Biochemist: The target is an Asp23/Gls24 family envelope stress response protein from Corynebacterium.

Target sequence: MRDDLLDREQAEQLAREICDLDGVAGLYGGQFGEVAMLFPGERVRGLHASTPRDDSEAPHLEVFVIVDGDLQPNLEELASTIRDTAARYTDAPVDVTVSDVE

Starting nanobody sequence: DVQLVESGGGLVQAGGSLGLSCAASGTISSINVMGWYRQAPGKQREMVATSLDESNIKYADSAKGRFTISRDNAKNTVYLQMNSLKPEDTAVYYCNYLPLGSKAVYKEYWGQGTQVTVSS

A model of the two together, with the target as the first chain:
Amino acid sequence: MRDDLLDREQAEQLAREICDLDGVAGLYGGQFGEVAMLFPGERVRGLHASTPRDDSEAPHLEVFVIVDGDLQPNLEELASTIRDTAARYTDAPVDVTVSDVE
Amino acid sequence: DVQLVESGGGLVQAGGSLGLSCAASGTISSINVMGWYRQAPGKQREMVATSLDESNIKYADSAKGRFTISRDNAKNTVYLQMNSLKPEDTAVYYCNYLPLGSKAVYKEYWGQGTQVTVSS
Repeated sequence: MRDDLLDREQAEQLAREICDLDGVAGLYGGQFGEVAMLFPGERVRGLHASTPRDDSEAPHLEVFVIVDGDLQPNLEELASTIRDTAARYTDAPVDVTVSDVE
Repeated sequence: DVQLVESGGGLVQAGGSLGLSCAASGTISSINVMGWYRQAPGKQREMVATSLDESNIKYADSAKGRFTISRDNAKNTVYLQMNSLKPEDTAVYYCNYLPLGSKAVYKEYWGQGTQVTVSS
């Protein structure tokens, strides 16, 4: 049974909060819009629930971020801030990937 | 809003061919993905083929070599040519439109579906 780690409103709010963080240029949605959390009739860019290979593993919330290279943010601090932001919405482990630097 | 008008479904013998089309109208974004999904009874809806433009196309493994997606950007229309059809291709086929942009939430649109039935 597939469970969403976030409901649609939570996912939208989290995505907006991440995009508002210093050092974030945006969320990476893939060439075809495929990097997204899926909801009926909508997708939320840059968030994804991992698909565990083993029933004993819990899904992770994956966050795919585009970093603003002009600000030269500390990436470890940024990833930590993103995880803290996501923790307000989910207890799931959160993986942050820097998908591009602008 | 976007409206999708699908056509081309029907009954065909195994080994036959069938062409589907889907025209999008309304507020059409300059960058969008159009494609085809299908759902057989008791199964989840699955991607068959998607197209960002005439050169950027993705196929499901089950469709490669047999199905060809194409699009006419001037008409905002996507086509699916299905050759060498098998009974396991029997499904309702849905057109999908996904406007891409800078927003965090993409609203996607679906057609009402067209039945494709492949008899043995």

Every structure and outcome here is a computed prediction, not a laboratory measurement.

How does the binder fare with p.Ile57Thr + p.Tyr106Phe + p.Lys107Tyr?

Structural biologist: It underperforms in silico, so the starting sequence remains our template, the best design so far. The binder's Tyr106 lies against target Arg43 and Arg45 and hydrogen-bonds to both, while Ile57 and Lys107 only graze the target. Losing the tyrosine hydroxyl may matter, but with three mutations and no reliable pose, the cause stays open.

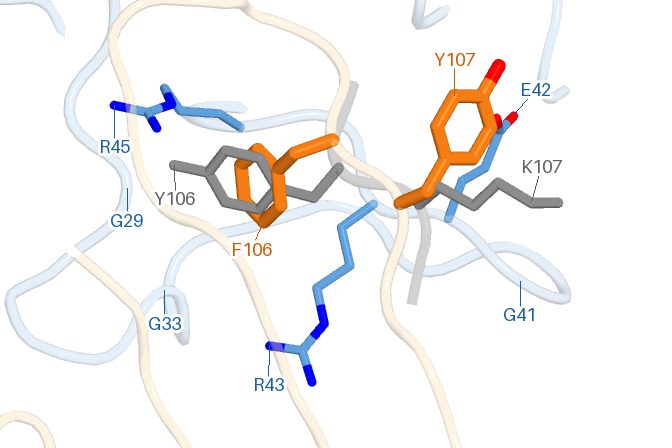
Binder mutations p.Tyr106Phe + p.Lys107Tyr near target Gly41, Glu42, Arg43 and Arg45, with old side chains gray, new ones orange and target residues blue. Only one of the repeated predictions is pictured each time, with dashes for its possible hydrogen bonds; some don't hold up in repeat predictions, and the text doesn't count them.

Biochemist: What about p.Ser55Arg, in CDR2?

Structural biologist: That is a predicted loss. Ser55 has no consistent contact with the target, and the arginine version cannot be placed with confidence, so the contacts don't explain it.

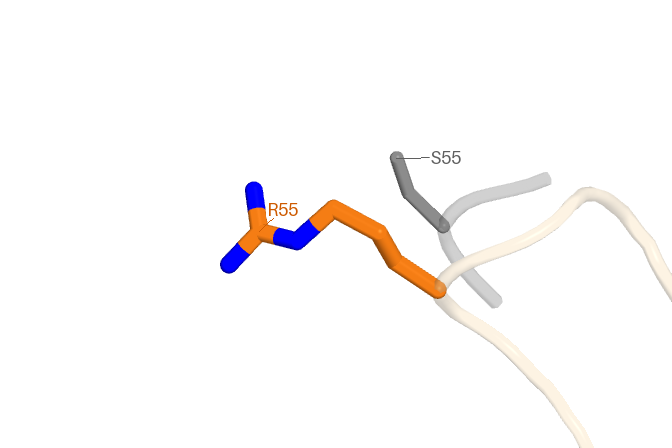
The binder's p.Ser55Arg, with no target residue near enough to draw.

Biochemist: And p.Ile57Leu + p.Lys107Arg?

Structural biologist: The pair is predicted to be harmless but no improvement, so the template stays. Both mutations conserve the chemistry at the edge of the interface: position 57 still brushes target Phe32, and position 107 target Gly41 and Glu42. The binder's Asn56 stops packing against Phe32, at no evident cost.

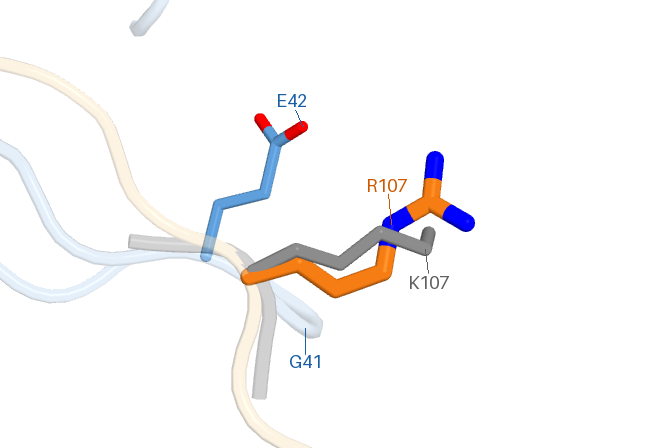
The binder's p.Lys107Arg beside target Gly41 and Glu42.

Biochemist: What does p.Lys58Glu + p.Asn96Ser do?

Structural biologist: The predicted effect is negative. In the template, Lys58 of CDR2 lightly touches target Phe32, and Asn96 of CDR3 just reaches target Arg43. One mutation reverses a charge and the other shortens a polar side chain. Either could be responsible, and there is no dependable pose to inspect.

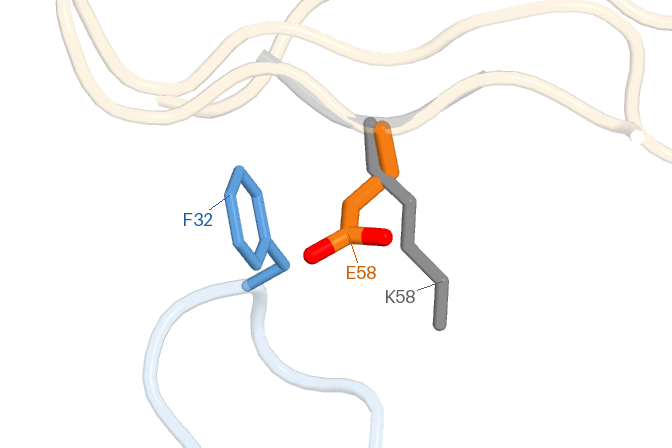
The binder's p.Lys58Glu near target Phe32, overlaid on the template's pose.

Biochemist: How about p.Lys58Leu + p.Leu98Ser + p.Leu100Gln?

Structural biologist: This design is computed to be unfavorable, and its placement is uncertain. The template's Leu98 rests against target Arg43, Leu100 skims the target loop from Gln31 to Gly33, and Lys58 grazes Phe32 in that loop. Making both leucines polar may remove useful nonpolar surface, though I can't separate that from losing the lysine.

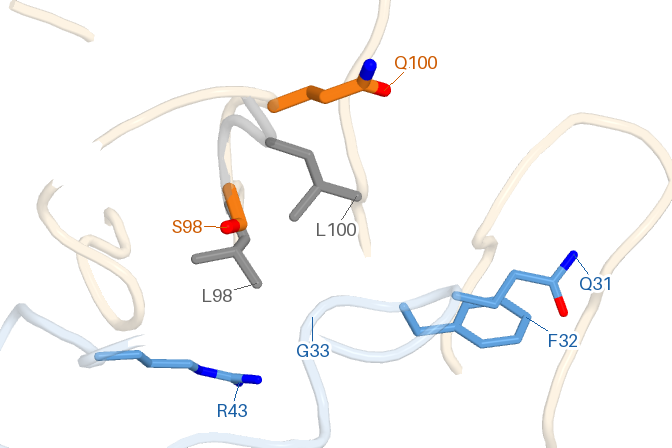
The binder's p.Leu98Ser + p.Leu100Gln with target Gln31, Phe32, Gly33 and Arg43, overlaid on the template's pose.

Biochemist: What happens with p.Tyr106Trp?

Structural biologist: It gives a large predicted gain and becomes the template. Tryptophan keeps the tyrosine's main-chain hydrogen bond with target Arg43 and its packing against Arg43 and Arg45, and now also presses on target Gly29 and Gly33. Aromatic rings sit well against arginines, and glycines leave backbone exposed, so the larger indole probably helps by spanning strand and loop. The tyrosine's hydrogen bond to Arg45 is lost, and a backbone hydrogen bond to that arginine shifts from binder Gly101 to Ser102.

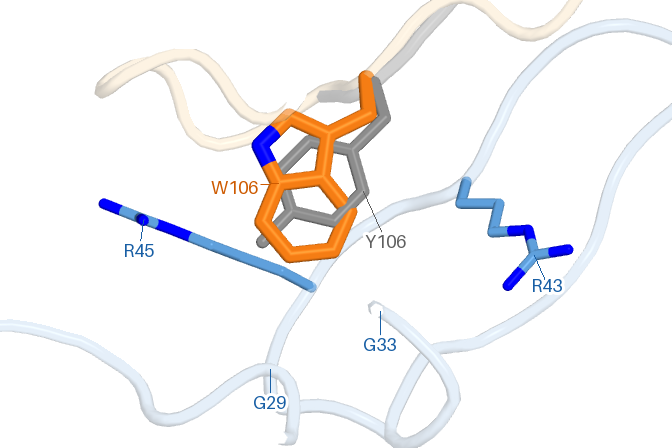
The binder's p.Tyr106Trp among target Gly29, Gly33, Arg43 and Arg45.

Biochemist: On that template, what does p.Lys58Leu do alone?

Structural biologist: It is predicted to be very harmful. Here the binder's Lys58 packs against target Phe32, and with leucine no convincing complex emerges. Lysine may suit this spot because its long, flexible chain can lie along the ring while its charged tip stays in water, which a short, branched leucine cannot imitate.

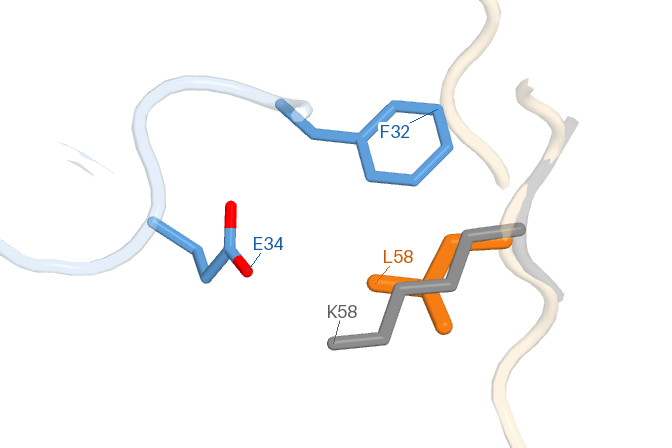
The binder's p.Lys58Leu near target Phe32 and Glu34, overlaid on the template's pose.

Biochemist: And p.Asn96Asp + p.Leu98Ile?

Structural biologist: That is a large predicted loss. The template's Leu98 sits against target Gly33 and Arg43, with Asn96 at that arginine's fringe. Isoleucine branches closer to the backbone and might fit poorly, or the new negative charge might be unwelcome. Without a trustworthy pose or single mutations, both remain guesses.

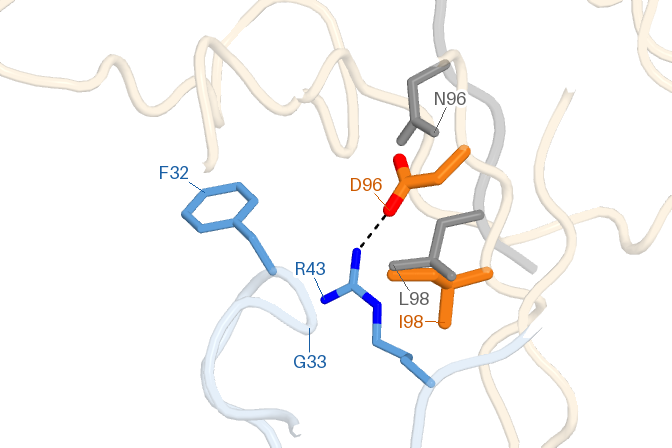
The binder's p.Asn96Asp + p.Leu98Ile beside target Phe32, Gly33 and Arg43.

Biochemist: What about p.Val33Thr, in CDR1?

Structural biologist: The predicted effect is neutral, and the template keeps valine. Threonine packs against target Phe32 as valine does, and the binder's Thr50 also comes against that ring. Valine and threonine have similar outlines, so shape may count for more than polarity here.

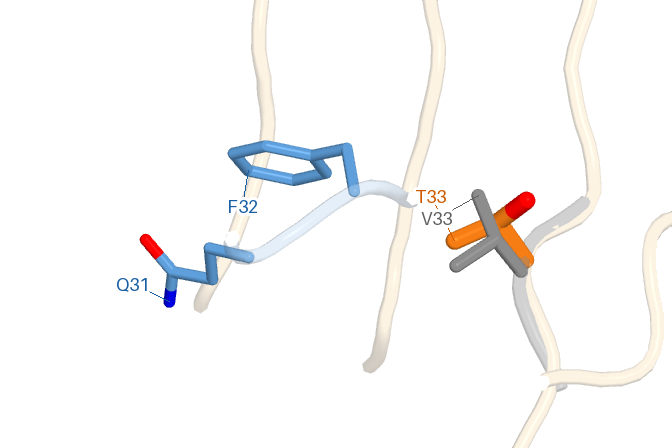
The binder's p.Val33Thr beside target Gln31 and Phe32.

Biochemist: How does p.Leu98Glu + p.Trp106Phe + p.Glu108Asp fare?

Structural biologist: It underperforms badly in silico and has no reliable pose. All three original residues touch target Arg43. The binder's Glu108 forms a salt bridge with it, as well as a main-chain hydrogen bond with target Gly41. Charging the leucine position, shrinking the ring and shortening the acid could each disturb the fit around that arginine.

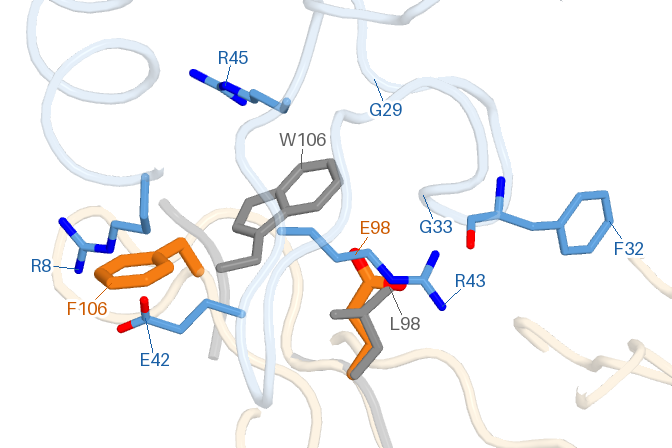
The binder's p.Leu98Glu + p.Trp106Phe near target Gly29, Gly33, Arg43 and Arg45, overlaid on the template's pose.

Biochemist: What of p.Leu52Phe + p.Leu100Glu + p.Ala104Ser?

Structural biologist: The combination is computed to be highly unfavorable. In the template, Leu52 leans on target Phe32, Leu100 brushes target Gln31 and Gly33, and Ala104 pairs its backbone with that of target Arg45. The new ring might crowd Phe32, or the glutamate might be repelled by this acidic target, but the new arrangement is too uncertain to say.

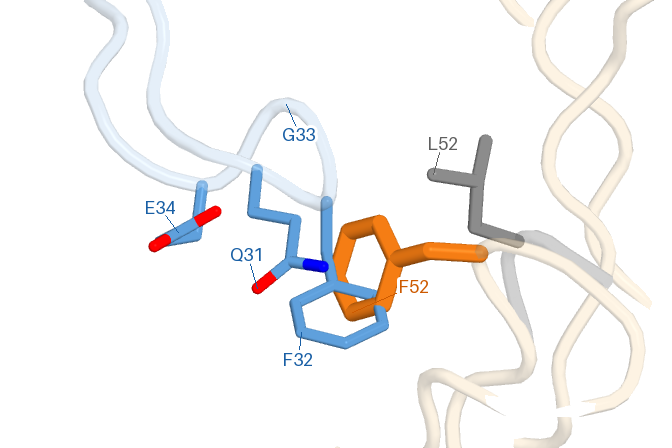
The binder's p.Leu52Phe near target Gln31, Phe32, Gly33 and Glu34, overlaid on the template's pose.

Biochemist: And p.Leu52Ile + p.Ala104Ser + p.Glu108Ser?

Structural biologist: The predicted effect is strongly negative, with no credible pose. Serine cannot replace the salt bridge from binder Glu108 to target Arg43, which is one plausible cause. However, the design also reshapes a side chain touching target Phe32 and adds a hydroxyl where the binder pairs with target Arg45.

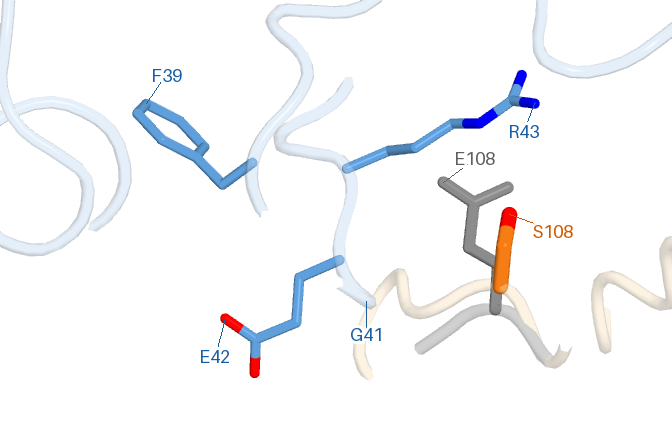
The binder's p.Glu108Ser near target Phe39, Gly41, Glu42 and Arg43, overlaid on the template's pose.

Biochemist: What does p.Ser51Gly + p.Lys103Pro + p.Ala104Val do?

Structural biologist: It outperforms the template in silico, and all three mutations carry forward. Val104 keeps alanine's main-chain hydrogen bond with target Arg45 and adds packing against Glu12, Ala15 and Arg16 on a target helix. Pro103 grazes target Cys19, Leu27 and Arg45, where lysine grazes only Arg45. Position 51 stays at the margin of target Phe32, while binder Thr50 replaces Leu52 against that ring. Valine's reach to the helix is an appealing explanation, and proline may stiffen CDR3, but neither is tested alone.

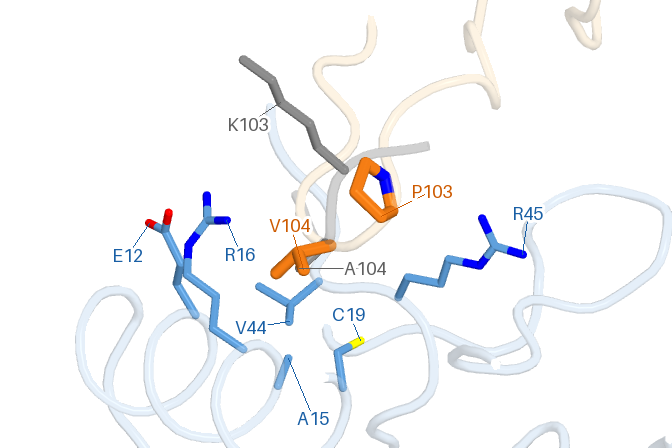
The binder's p.Lys103Pro + p.Ala104Val with target Glu12, Ala15, Arg16, Cys19 and Arg45.

Biochemist: How about p.Thr50Ile + p.Val104Met + p.Trp106Lys?

Structural biologist: A large loss is predicted, and the binder has no well-defined position. Lysine replaces the broad ring with a positive charge where target Arg43 and Arg45 would probably repel it. The extra bulk of methionine at the target helix, or of isoleucine at target Phe32, could contribute too.

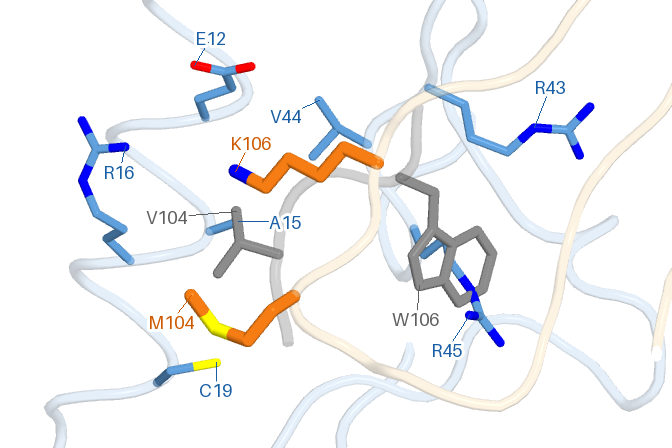
The binder's p.Val104Met + p.Trp106Lys with target Glu12, Ala15, Arg16, Arg43 and Arg45.

Biochemist: And p.Trp106Phe by itself?

Structural biologist: It is predicted to be harmful, so tryptophan stays. Phenylalanine retains the main-chain bond with target Arg43 and the packing against Gly33, Arg43 and Arg45, but no longer covers Gly29. Binder Tyr37 also loses its hydrogen bond to target Arg43, and binder Val105 its packing against target Arg8. New contacts from binder Leu100 to target Phe32 and Arg45 apparently don't compensate. With tyrosine also trailing tryptophan, ring size seems to matter here.

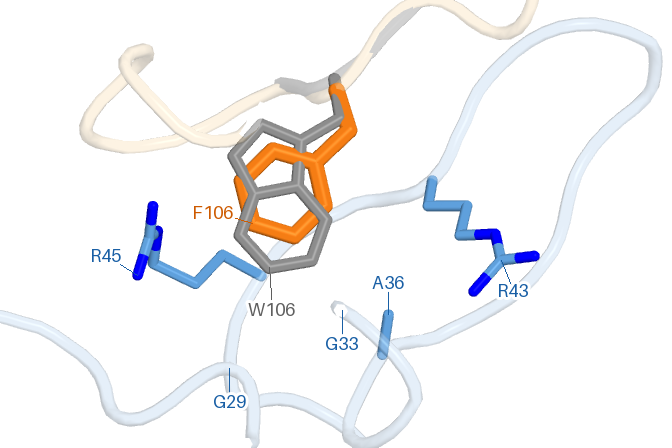
The binder's p.Trp106Phe among target Gly29, Gly33, Arg43 and Arg45.

Biochemist: What happens with p.Ile57Leu + p.Gly101Asp?

Structural biologist: The pair is computed to be favorable and joins the template. Leu57 only brushes target Phe32, as isoleucine does, and position 101 has no persistent target contact before or after. Binder Leu52 returns to Phe32 in place of Thr50. These contacts don't explain the gain. Aspartate might restrain a loop that glycine leaves flexible, but no design isolates it.

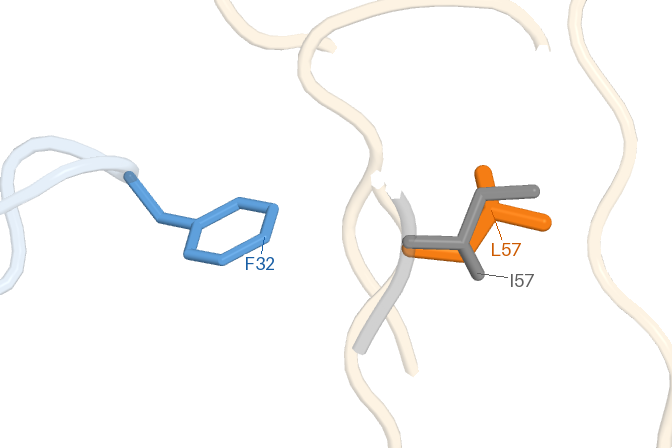
The binder's p.Ile57Leu beside target Phe32.

Biochemist: Which design is best overall?

Structural biologist: That one, with a confidently modelled interface and a large predicted gain over the start. It carries p.Ser51Gly + p.Ile57Leu + p.Gly101Asp + p.Lys103Pro + p.Ala104Val + p.Tyr106Trp.

Final sequence: DVQLVESGGGLVQAGGSLGLSCAASGTISSINVMGWYRQAPGKQREMVATGLDESNLKYADSAKGRFTISRDNAKNTVYLQMNSLKPEDTAVYYCNYLPLDSPVVWKEYWGQGTQVTVSS

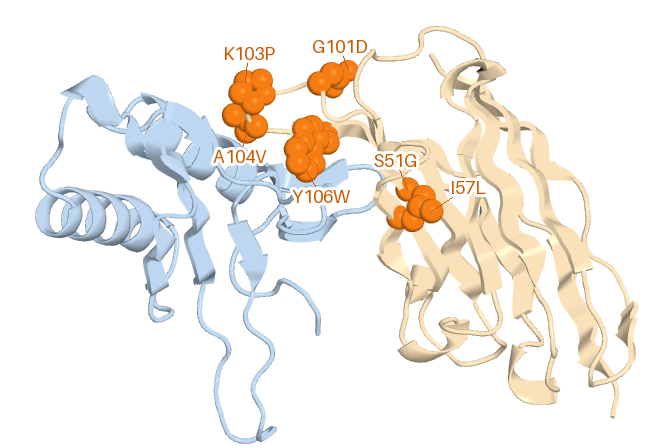
The whole final complex, with the target pale blue, the binder pale orange and side chains that differ from the start as orange spheres.

Biochemist: So what does this target want from a binder?

Structural biologist: The predictions favor a CDR3 whose backbone at positions 104, 106 and 108 pairs with target Arg45, Arg43 and Gly41, respectively. The clearest side-chain preference is tryptophan at 106, covering both arginines and the neighboring glycines. Binder Leu98, Tyr37 and Glu108 surround target Arg43 with nonpolar packing, a hydrogen bond and a salt bridge, while compact valines at 104 and 105 reach the target helix. Support for those five comes from contacts or combined mutations only.

The other anchor is target Phe32, met by binder Val33, Leu52 and Lys58, with binder Asn56 hydrogen-bonding to target Gln31. The predictions favor keeping the long lysine at 58, and accept valine or threonine at 33.

They argue against a smaller ring at binder position 106, leucine at 58 and arginine at 55. More tentatively, since those mutations come in groups, they disfavor replacing Leu98, shortening Glu108, making Leu100 or position 104 polar, and putting a positive charge at 106.